# Reading a minibinder's interface with a glutaredoxin family protein

The target, a glutaredoxin family protein from Actinomycetota: MGDGAAPRDADARRRLRPRRAAGRGGDRHAGHLPVAEVVLYHAEGCHLCERARGVVAGLRGELGFELREVDITGDPALEAEYRQWLPVVEIDGRRRFTYYVQPDAFRRAVAQAGR

The starting design, a 69-residue minibinder: GLSLQDLIRIVEVYREADFGSIRERRQFVDFIREHVREFRANPSASEEGKAIAQRMVDELEAELAALAQ

Predicted complex (target, then binder):
């Protein structure tokens, strides 16, 4: 399990990777183009989530990624997995951000994904 | 608001985050400071917890100042 709590280790972030709760069957990318898929996990009443949503949604037109929003409120499995880390942003199934989304880091992460 | 444990986790996320500039780093530290201020304004938070939260911000500020030199 890596050190989990140590932010200097990328393996710690992999250990905390949440399960997808509402993925579509089949192709993870829409159609035939290599388009990054961004999933924002959020909950009702989460003001940090609203801030993150503003950043992610504001960059969608610029970056051209697919955005899916997953409300974890009231789902016991999703709450157990994500509640303490909200908001959580996954890109192509990999957790890349929790709590705060740095806009330029997000741009870099999307540019690296989707290839 | 955020709990003390949430704030501790956020600081840990900050220390592992990928920053492209001092400006990005400043933005994240400002985000943390804002939420520590809100935490410390909560009458339900213990005085010990408030002091811990403030020390975390003070440490981040000192580190950022050293990096900007």
């Amino acid at each position: 399990m890596g050190d989990g709590a140590a932010p200097r280790d990328a393996d710690a972030r992999r250990r905390l990777r949440p399960r997808r709760a509402a993925g579509r069957g089949g192709d993870r990318h829409a159609g035939h183009l290599p388009v990054a898929e961004v999933v924002l996990y959020h909950a009702e009443g989460c003001h940090l989530c609203e801030r993150a949503r503003g950043v992610v949604a504001g960059l969608r037109g610029e970056l051209g990624f697919e955005l899916r929003e997953v409300d974890i409120t009231g789902d016991p499995a999703l709450e157990a997995e994500y509640r303490q880390w909200l908001p959580v942003v996954e890109i192509d199934g990999r957790r890349r951000f929790t709590y705060y989304v740095q806009p330029d880091a997000f741009r870099r992460a999307v540019a690296q994904a989707g290839r | 608001g955020l709990s003390l444990q949430d704030l501790i986790r956020i600081v840990e996320v900050y220390r592992e985050a990928d920053f492209g500039s001092i400006r990005e780093r400043r933005q994240f530290v400002d985000f943390i400071r804002e939420h520590v201020r809100e935490f410390r304004a909560n009458p339900s938070a213990s005085e010990e917890g408030k002091a811990i939260a403030q020390r975390m911000v003070d440490e981040l500020e000192a580190e950022l100042a050293a990096l900007a030199q």

The binder presents two helices to the site. Its first helix lies against the target's loop residues Gln84, Trp85 and Tyr99. Its second runs from the target's Asp104 and Arg108, past Gln102 and Tyr100, to Leu48 and Arg51. All structures and binding changes described here are computational predictions, not laboratory observations.

## The two contact helices

Step 1. Would R15K/F28L bind better or worse than the starting design?

Result: Far worse, by prediction. Binder Arg15 has no steady target contact, whereas Phe28 rests on the target's Tyr100 and Gln102. The variant cannot be placed reliably. Losing the aromatic ring is a plausible cause, but the replacements are not tested separately.

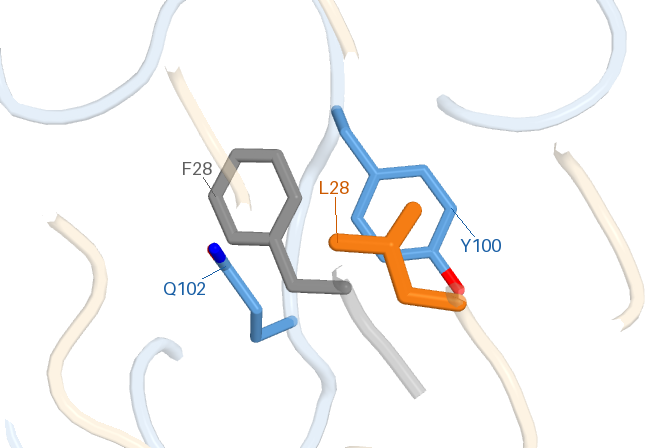
F28L beside target Tyr100 and Gln102, with the old side chain gray, the new one orange and target residues blue. Throughout, dashed lines are the polar contacts of just the one model drawn; some don't hold up in repeat predictions, and the text doesn't count them.

Step 2. Does binding get better or worse with R37A?

Result: Neither, most likely. Position 37, on the binder's second helix, makes no lasting target contact as arginine or alanine, so the model sees little to lose. The starting design stays.

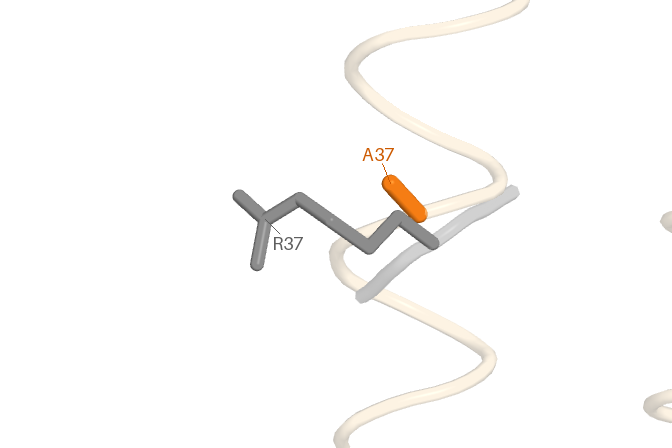
R37A, with no target residue near enough to draw.

Step 3. Would R9E/E16Q be a setback?

Result: Yes, predicted binding worsens sharply. Binder Arg9 hydrogen-bonds to the target's Gln84 and lies against Trp85 and Tyr99, while binder Glu16 has no steady partner. No dependable pose emerges. Glutamate reverses arginine's charge and cannot donate its hydrogen bonds, making position 9 the likelier cause.

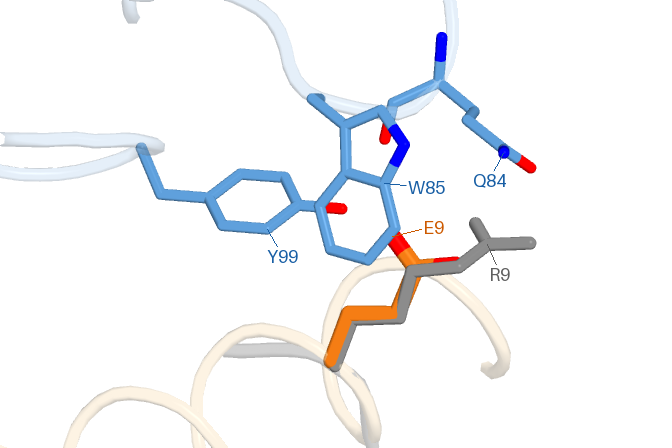
R9E laid onto the earlier pose, beside target Gln84, Trp85 and Tyr99.

Step 4. Is it true that E24K would impair recognition of the target?

Result: True, and severely so in the model. Binder Glu24 forms a salt bridge with the target's Arg108, despite sitting near the like-charged Asp104. Lysine might suit Asp104, but it would face Arg108 with another positive charge, which may explain why the variant finds no convincing pose.

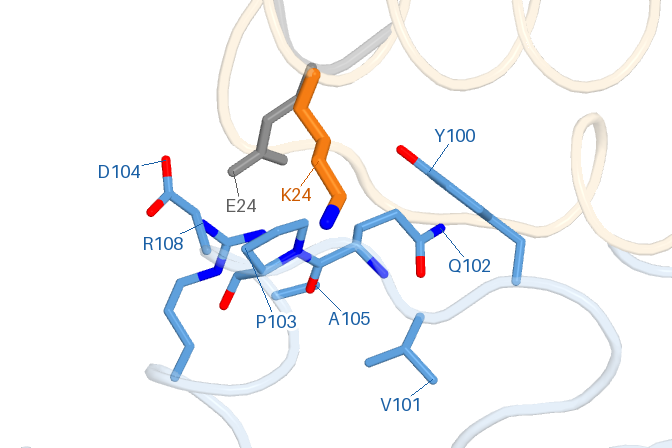
E24K laid onto the earlier pose, with target residues including Gln102, Asp104 and Arg108.

Step 5. Does V13A compromise binding?

Result: Yes, predicted binding is compromised. Alanine on the binder's first helix still meets the target's Tyr99, but probably covers less of the ring than valine. A new hydrogen bond from binder Glu24 to the backbone of target Ala105 does not make up the difference.

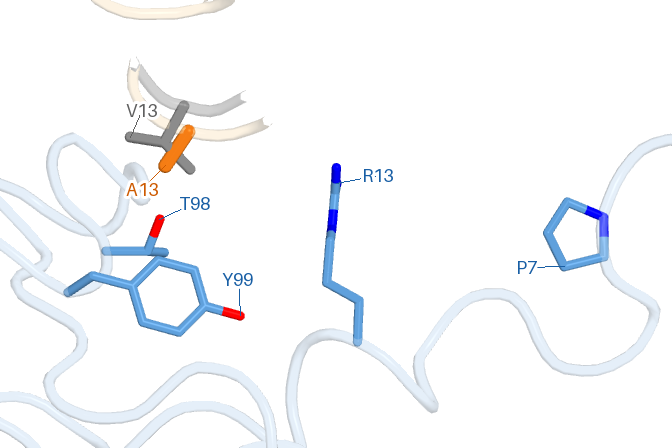
V13A near target Thr98 and Tyr99.

Step 6. What does H35E do to binding?

Result: It strengthens predicted binding. Binder His35 leans on the target's Leu48; glutamate instead forms a salt bridge with target Arg51, which binder Glu34 gives up. Position 35 may simply be the better place from which to reach that charge. H35E is carried forward in the best design so far.

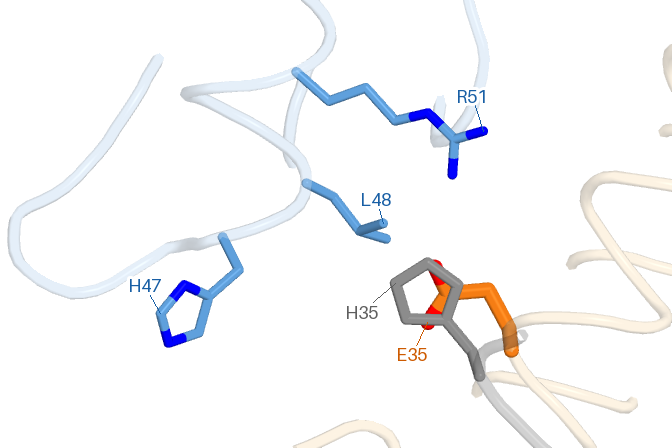
H35E beside target His47, Leu48 and Arg51.

## Around the target's Tyr99 and Arg108

Step 7. Would I10M bind better or worse than the best design so far?

Result: Better, the model predicts. Both isoleucine and methionine at this first-helix position nestle against the target's Tyr99, so the contacts alone do not explain the gain. Flexible, unbranched methionine may fit the ring more closely. I10M is kept alongside H35E.

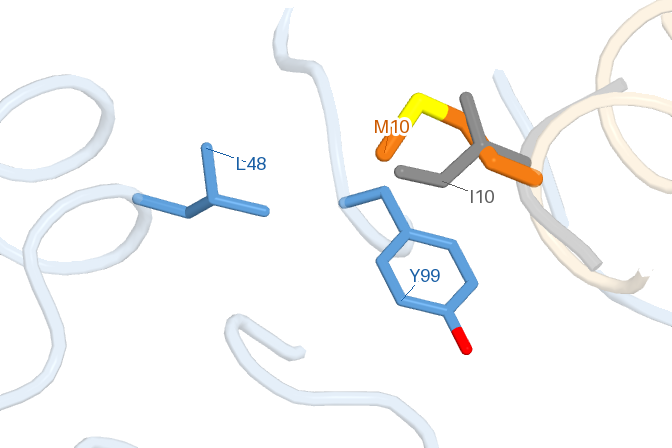
I10M with target Leu48 and Tyr99.

Step 8. Does binding improve or decline with E24W?

Result: It most likely declines, and by a lot. Binder Glu24 now sits against the target's Gln102 and Asp104 while pairing with Arg108. Tryptophan removes that charge pairing and brings a bulky ring into a polar patch. Either could account for the lack of a trustworthy pose.

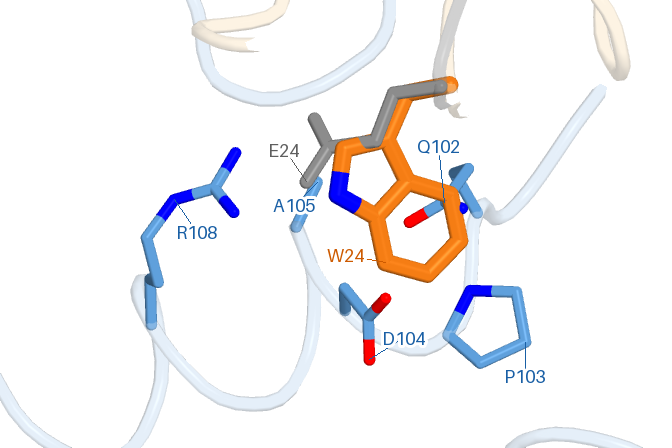
E24W laid onto the earlier pose, near target Gln102, Asp104 and Arg108.

Step 9. Would R9I set the binder back?

Result: Yes, a long way by prediction. Binder Arg9 lies across the target's Gln84, Trp85 and Tyr99, hydrogen-bonding to the Gln84 backbone and to Tyr99. Isoleucine, shorter and nonpolar, retains only packing on Tyr99. The binder's Val13 also loses target Tyr99, and its Glu35 leaves target Leu48. New contacts from binder Asp6 to target Tyr99, and from binder Phe19 and the Glu24 backbone to target Gln102, do not compensate.

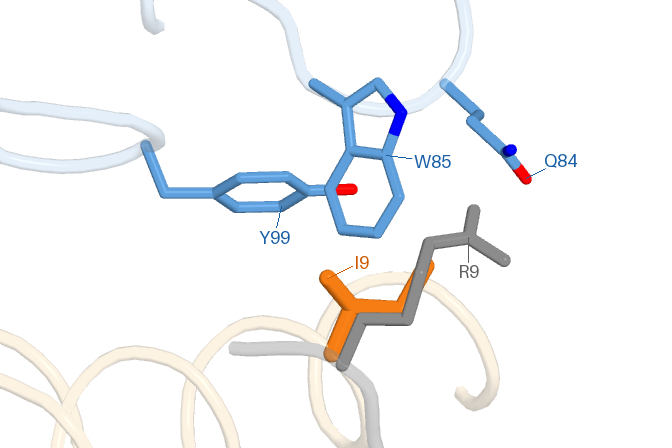
R9I beside target Gln84, Trp85 and Tyr99.

Step 10. Is it true that E16K/E24A would impair recognition?

Result: True, predicted recognition suffers. Binder position 16 has no steady contact before or after. Ala24 still touches the target's Gln102 but loses Asp104 and the Arg108 salt bridge. The bridge probably outweighs any relief from repulsion by Asp104, though E16K may contribute.

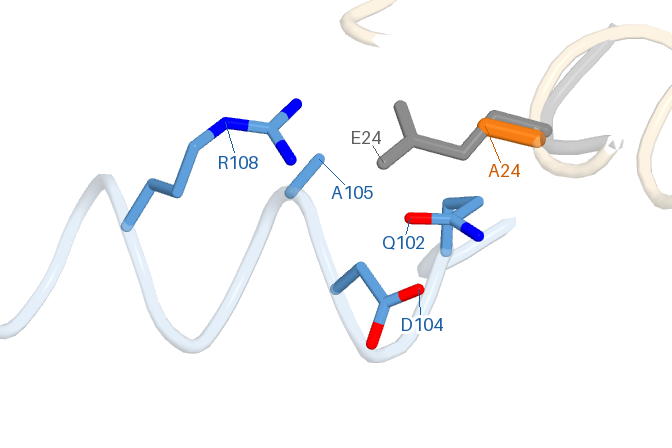
E24A near target Gln102, Asp104, Ala105 and Arg108.

Step 11. Does R9W compromise binding?

Result: Yes, heavily, according to the model. An aromatic ring might seem suited to the target's Trp85 and Tyr99, yet the variant cannot be positioned with confidence. Rigid tryptophan presumably cannot reproduce the reach and hydrogen bonding of the binder's arginine.

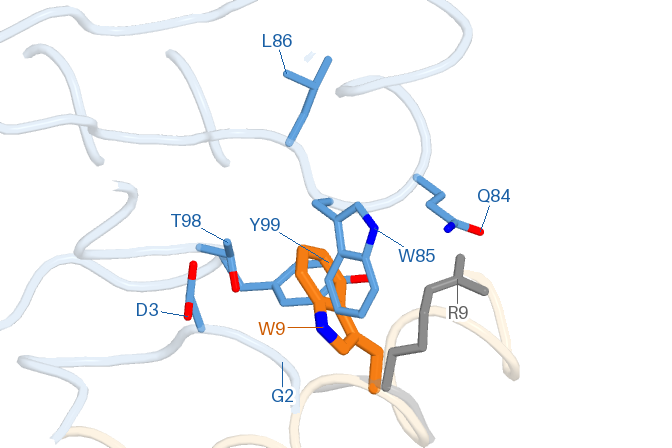
R9W laid onto the earlier pose, with target residues including Gln84, Trp85 and Tyr99.

Step 12. What does R9T do to binding?

Result: It greatly weakens predicted binding. Like isoleucine, threonine keeps only packing on the target's Tyr99. Again binder Val13 parts from that ring and binder Glu35 from target Leu48. A short polar side chain appears unable to span the gap that arginine does.

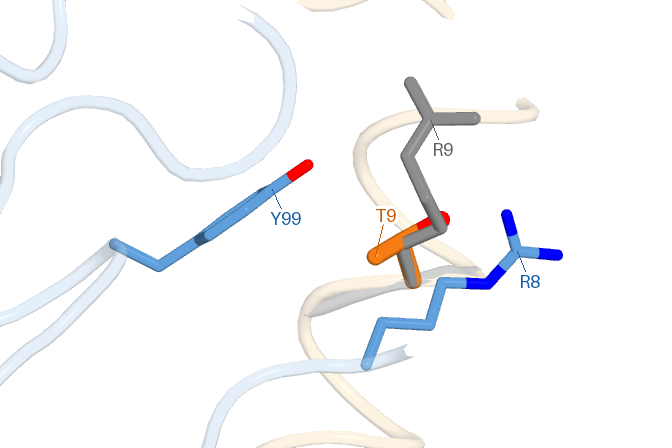
R9T with the old binder laid onto the new pose, near target Arg8 and Tyr99.

## From the target's Leu48 across to Gln84

Step 13. Would M10F/E35M bind better or worse than the best design so far?

Result: Much worse, by prediction. Binder Met10 sits on the target's Tyr99, while Glu35 now hydrogen-bonds to target His47, touches Leu48 and pairs with Arg51. The variant has no reliable pose. Phenylalanine may crowd Tyr99, and methionine cannot form the salt bridge, but their effects cannot be separated.

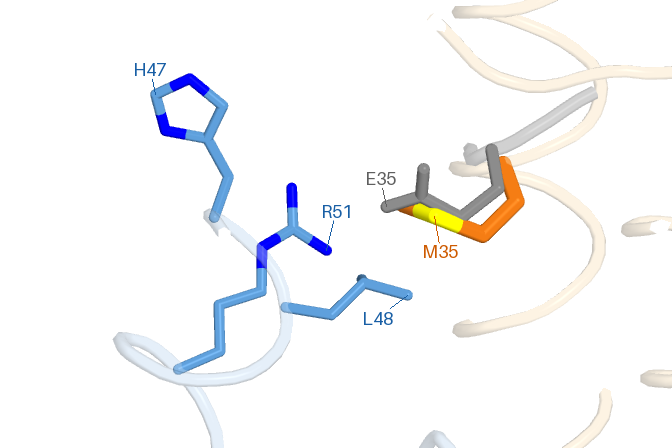
E35M beside target His47, Leu48 and Arg51.

Step 14. Does binding get better or worse with R9G/D18E?

Result: Worse, most likely. Binder Gly9 only grazes the target's Tyr99, and arginine's hydrogen bonds are gone. In the binder's loop, Glu18 loses Asp18's faint contact with target Arg108. The pose shifts too. The contacts do not explain why this costs less than the other replacements of Arg9.

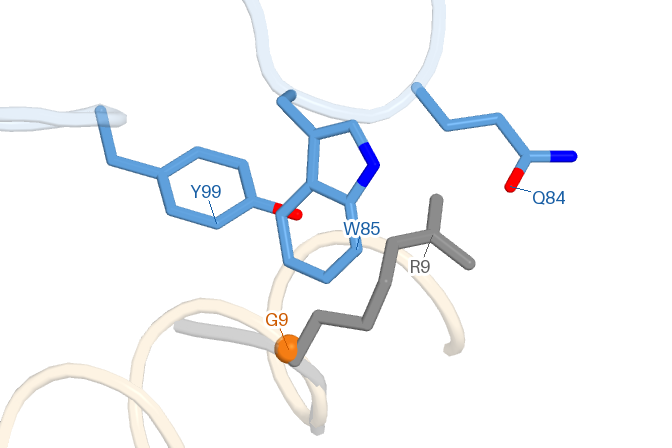
R9G near target Gln84, Trp85 and Tyr99.

Step 15. Would E16Q/E59L be a setback?

Result: No, the prediction stands about still. Neither binder position 16 nor position 59, on the third helix, holds a steady target contact before or after. The pair is not kept, but its tolerance further implicates R9E in step 3.

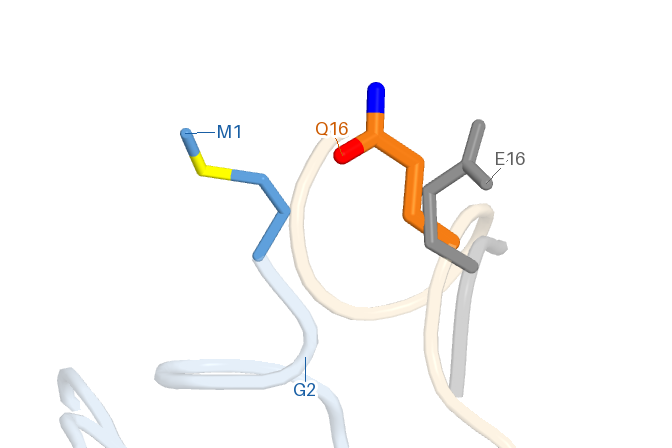
E16Q near target Met1 and Gly2.

Step 16. Is it true that F31H would impair recognition?

Result: True, and the predicted loss is large. Binder Phe31 fits against the target's Leu48, Arg51 and Tyr100. Histidine keeps the latter two and adds a hydrogen bond to Arg51, but loses Leu48. This spot seems to value a larger, nonpolar ring over an extra polar interaction.

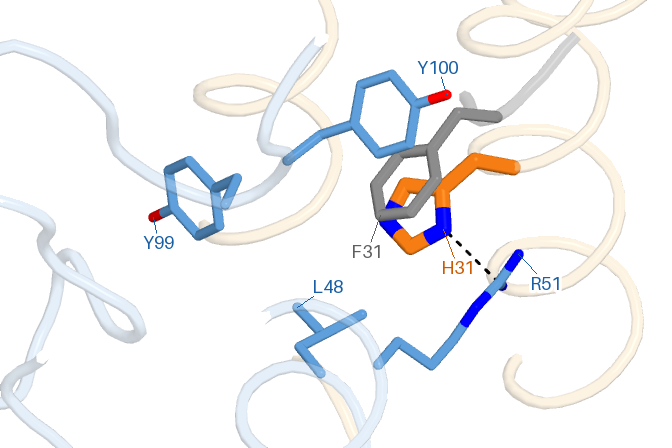
F31H among target Leu48, Arg51, Tyr99 and Tyr100.

## The rim and the charged patches

Step 17. Does D6S/R23W compromise binding?

Result: No, predicted binding is intact. Binder Asp6 brushes the target's Gln84 and Tyr99, and serine brushes only Tyr99. Binder Trp23 gives up Arg23's salt bridge with target Asp104, which suggests that this bridge contributes little. The best design so far is unchanged.

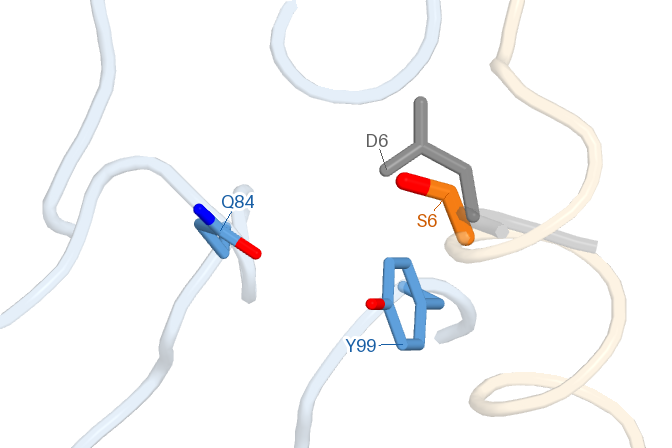
D6S near target Gln84 and Tyr99.

Step 18. What does E24A/E35R do to binding?

Result: It weakens predicted binding drastically. Both binder glutamates pair with target arginines, Glu24 with Arg108 and Glu35 with Arg51, and without them no credible pose appears. The loss exceeds that of step 10, which also contains E24A, perhaps because binder Arg35 repels target Arg51.

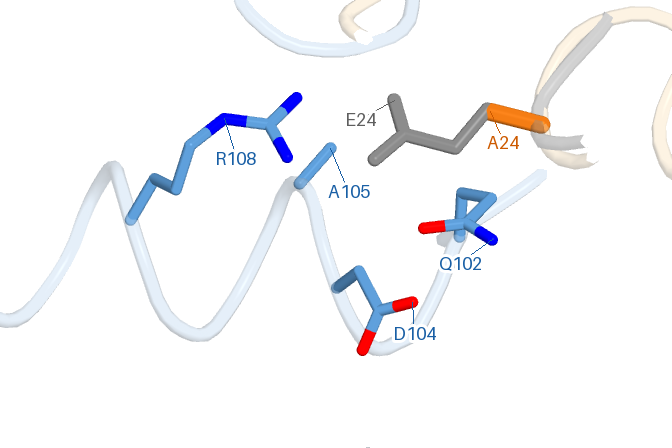
E24A laid onto the earlier pose, near target Gln102, Asp104, Ala105 and Arg108.

Step 19. Would D18E/E38R bind better or worse than the best design so far?

Result: Better, the model predicts. Binder Glu18, like the aspartate before it, only skims the target's Arg108. Binder Arg38 gains a light touch on target His47, where Glu38 has no steady contact. Such faint contacts do not explain the gain, and neither replacement can be credited alone. Both are kept.

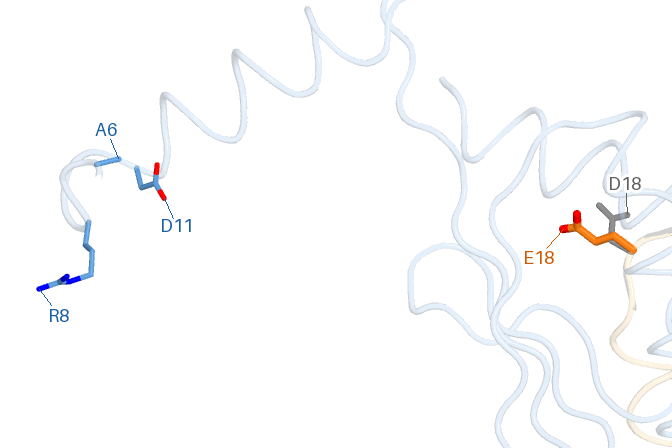
D18E with target Ala6, Arg8 and Asp11.

## The whole interface

The best design overall carries I10M/D18E/H35E/E38R and is predicted to bind far better than the start, with a confidently modelled interface.

Its sequence: GLSLQDLIRMVEVYREAEFGSIRERRQFVDFIREEVRRFRANPSASEEGKAIAQRMVDELEAELAALAQ

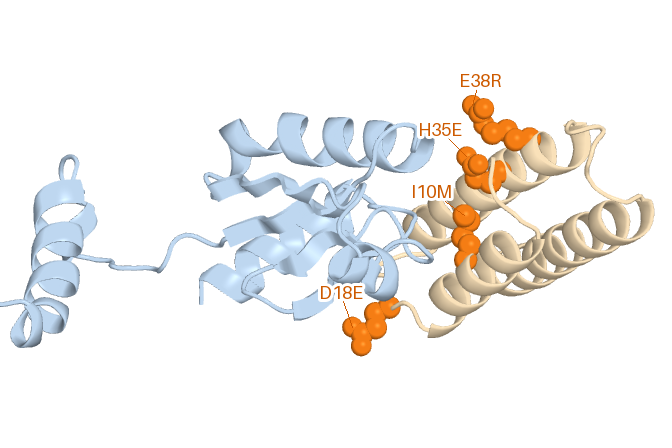
The final complex, with the target pale blue, the binder pale orange and side chains that differ from the start as orange spheres.

The predictions favor a binder that surrounds the target's Tyr99 with arginine at position 9, methionine at 10 and valine at 13. Arg9 also reaches target Gln84 and Trp85, and every variant that replaces it fares worse.

On the binder's second helix, they favor phenylalanine at 31 against target Leu48 and Tyr100, and probably at 28 against Tyr100, although that position is changed only in a pair. Glutamate suits binder position 24, facing target Arg108, and position 35. In the final model, Glu35 hydrogen-bonds to target His47 and rests on Leu48, without its earlier bridge to Arg51. Glu18 and Arg38 are supported only together, while binder positions 6, 23, 37 and 59 appear tolerant of the replacements tried.

The predictions argue against shrinking binder Val13, making Phe31 polar, exchanging Arg9 for a short, acidic or aromatic residue, and removing or reversing the negative charges that face the target's arginines.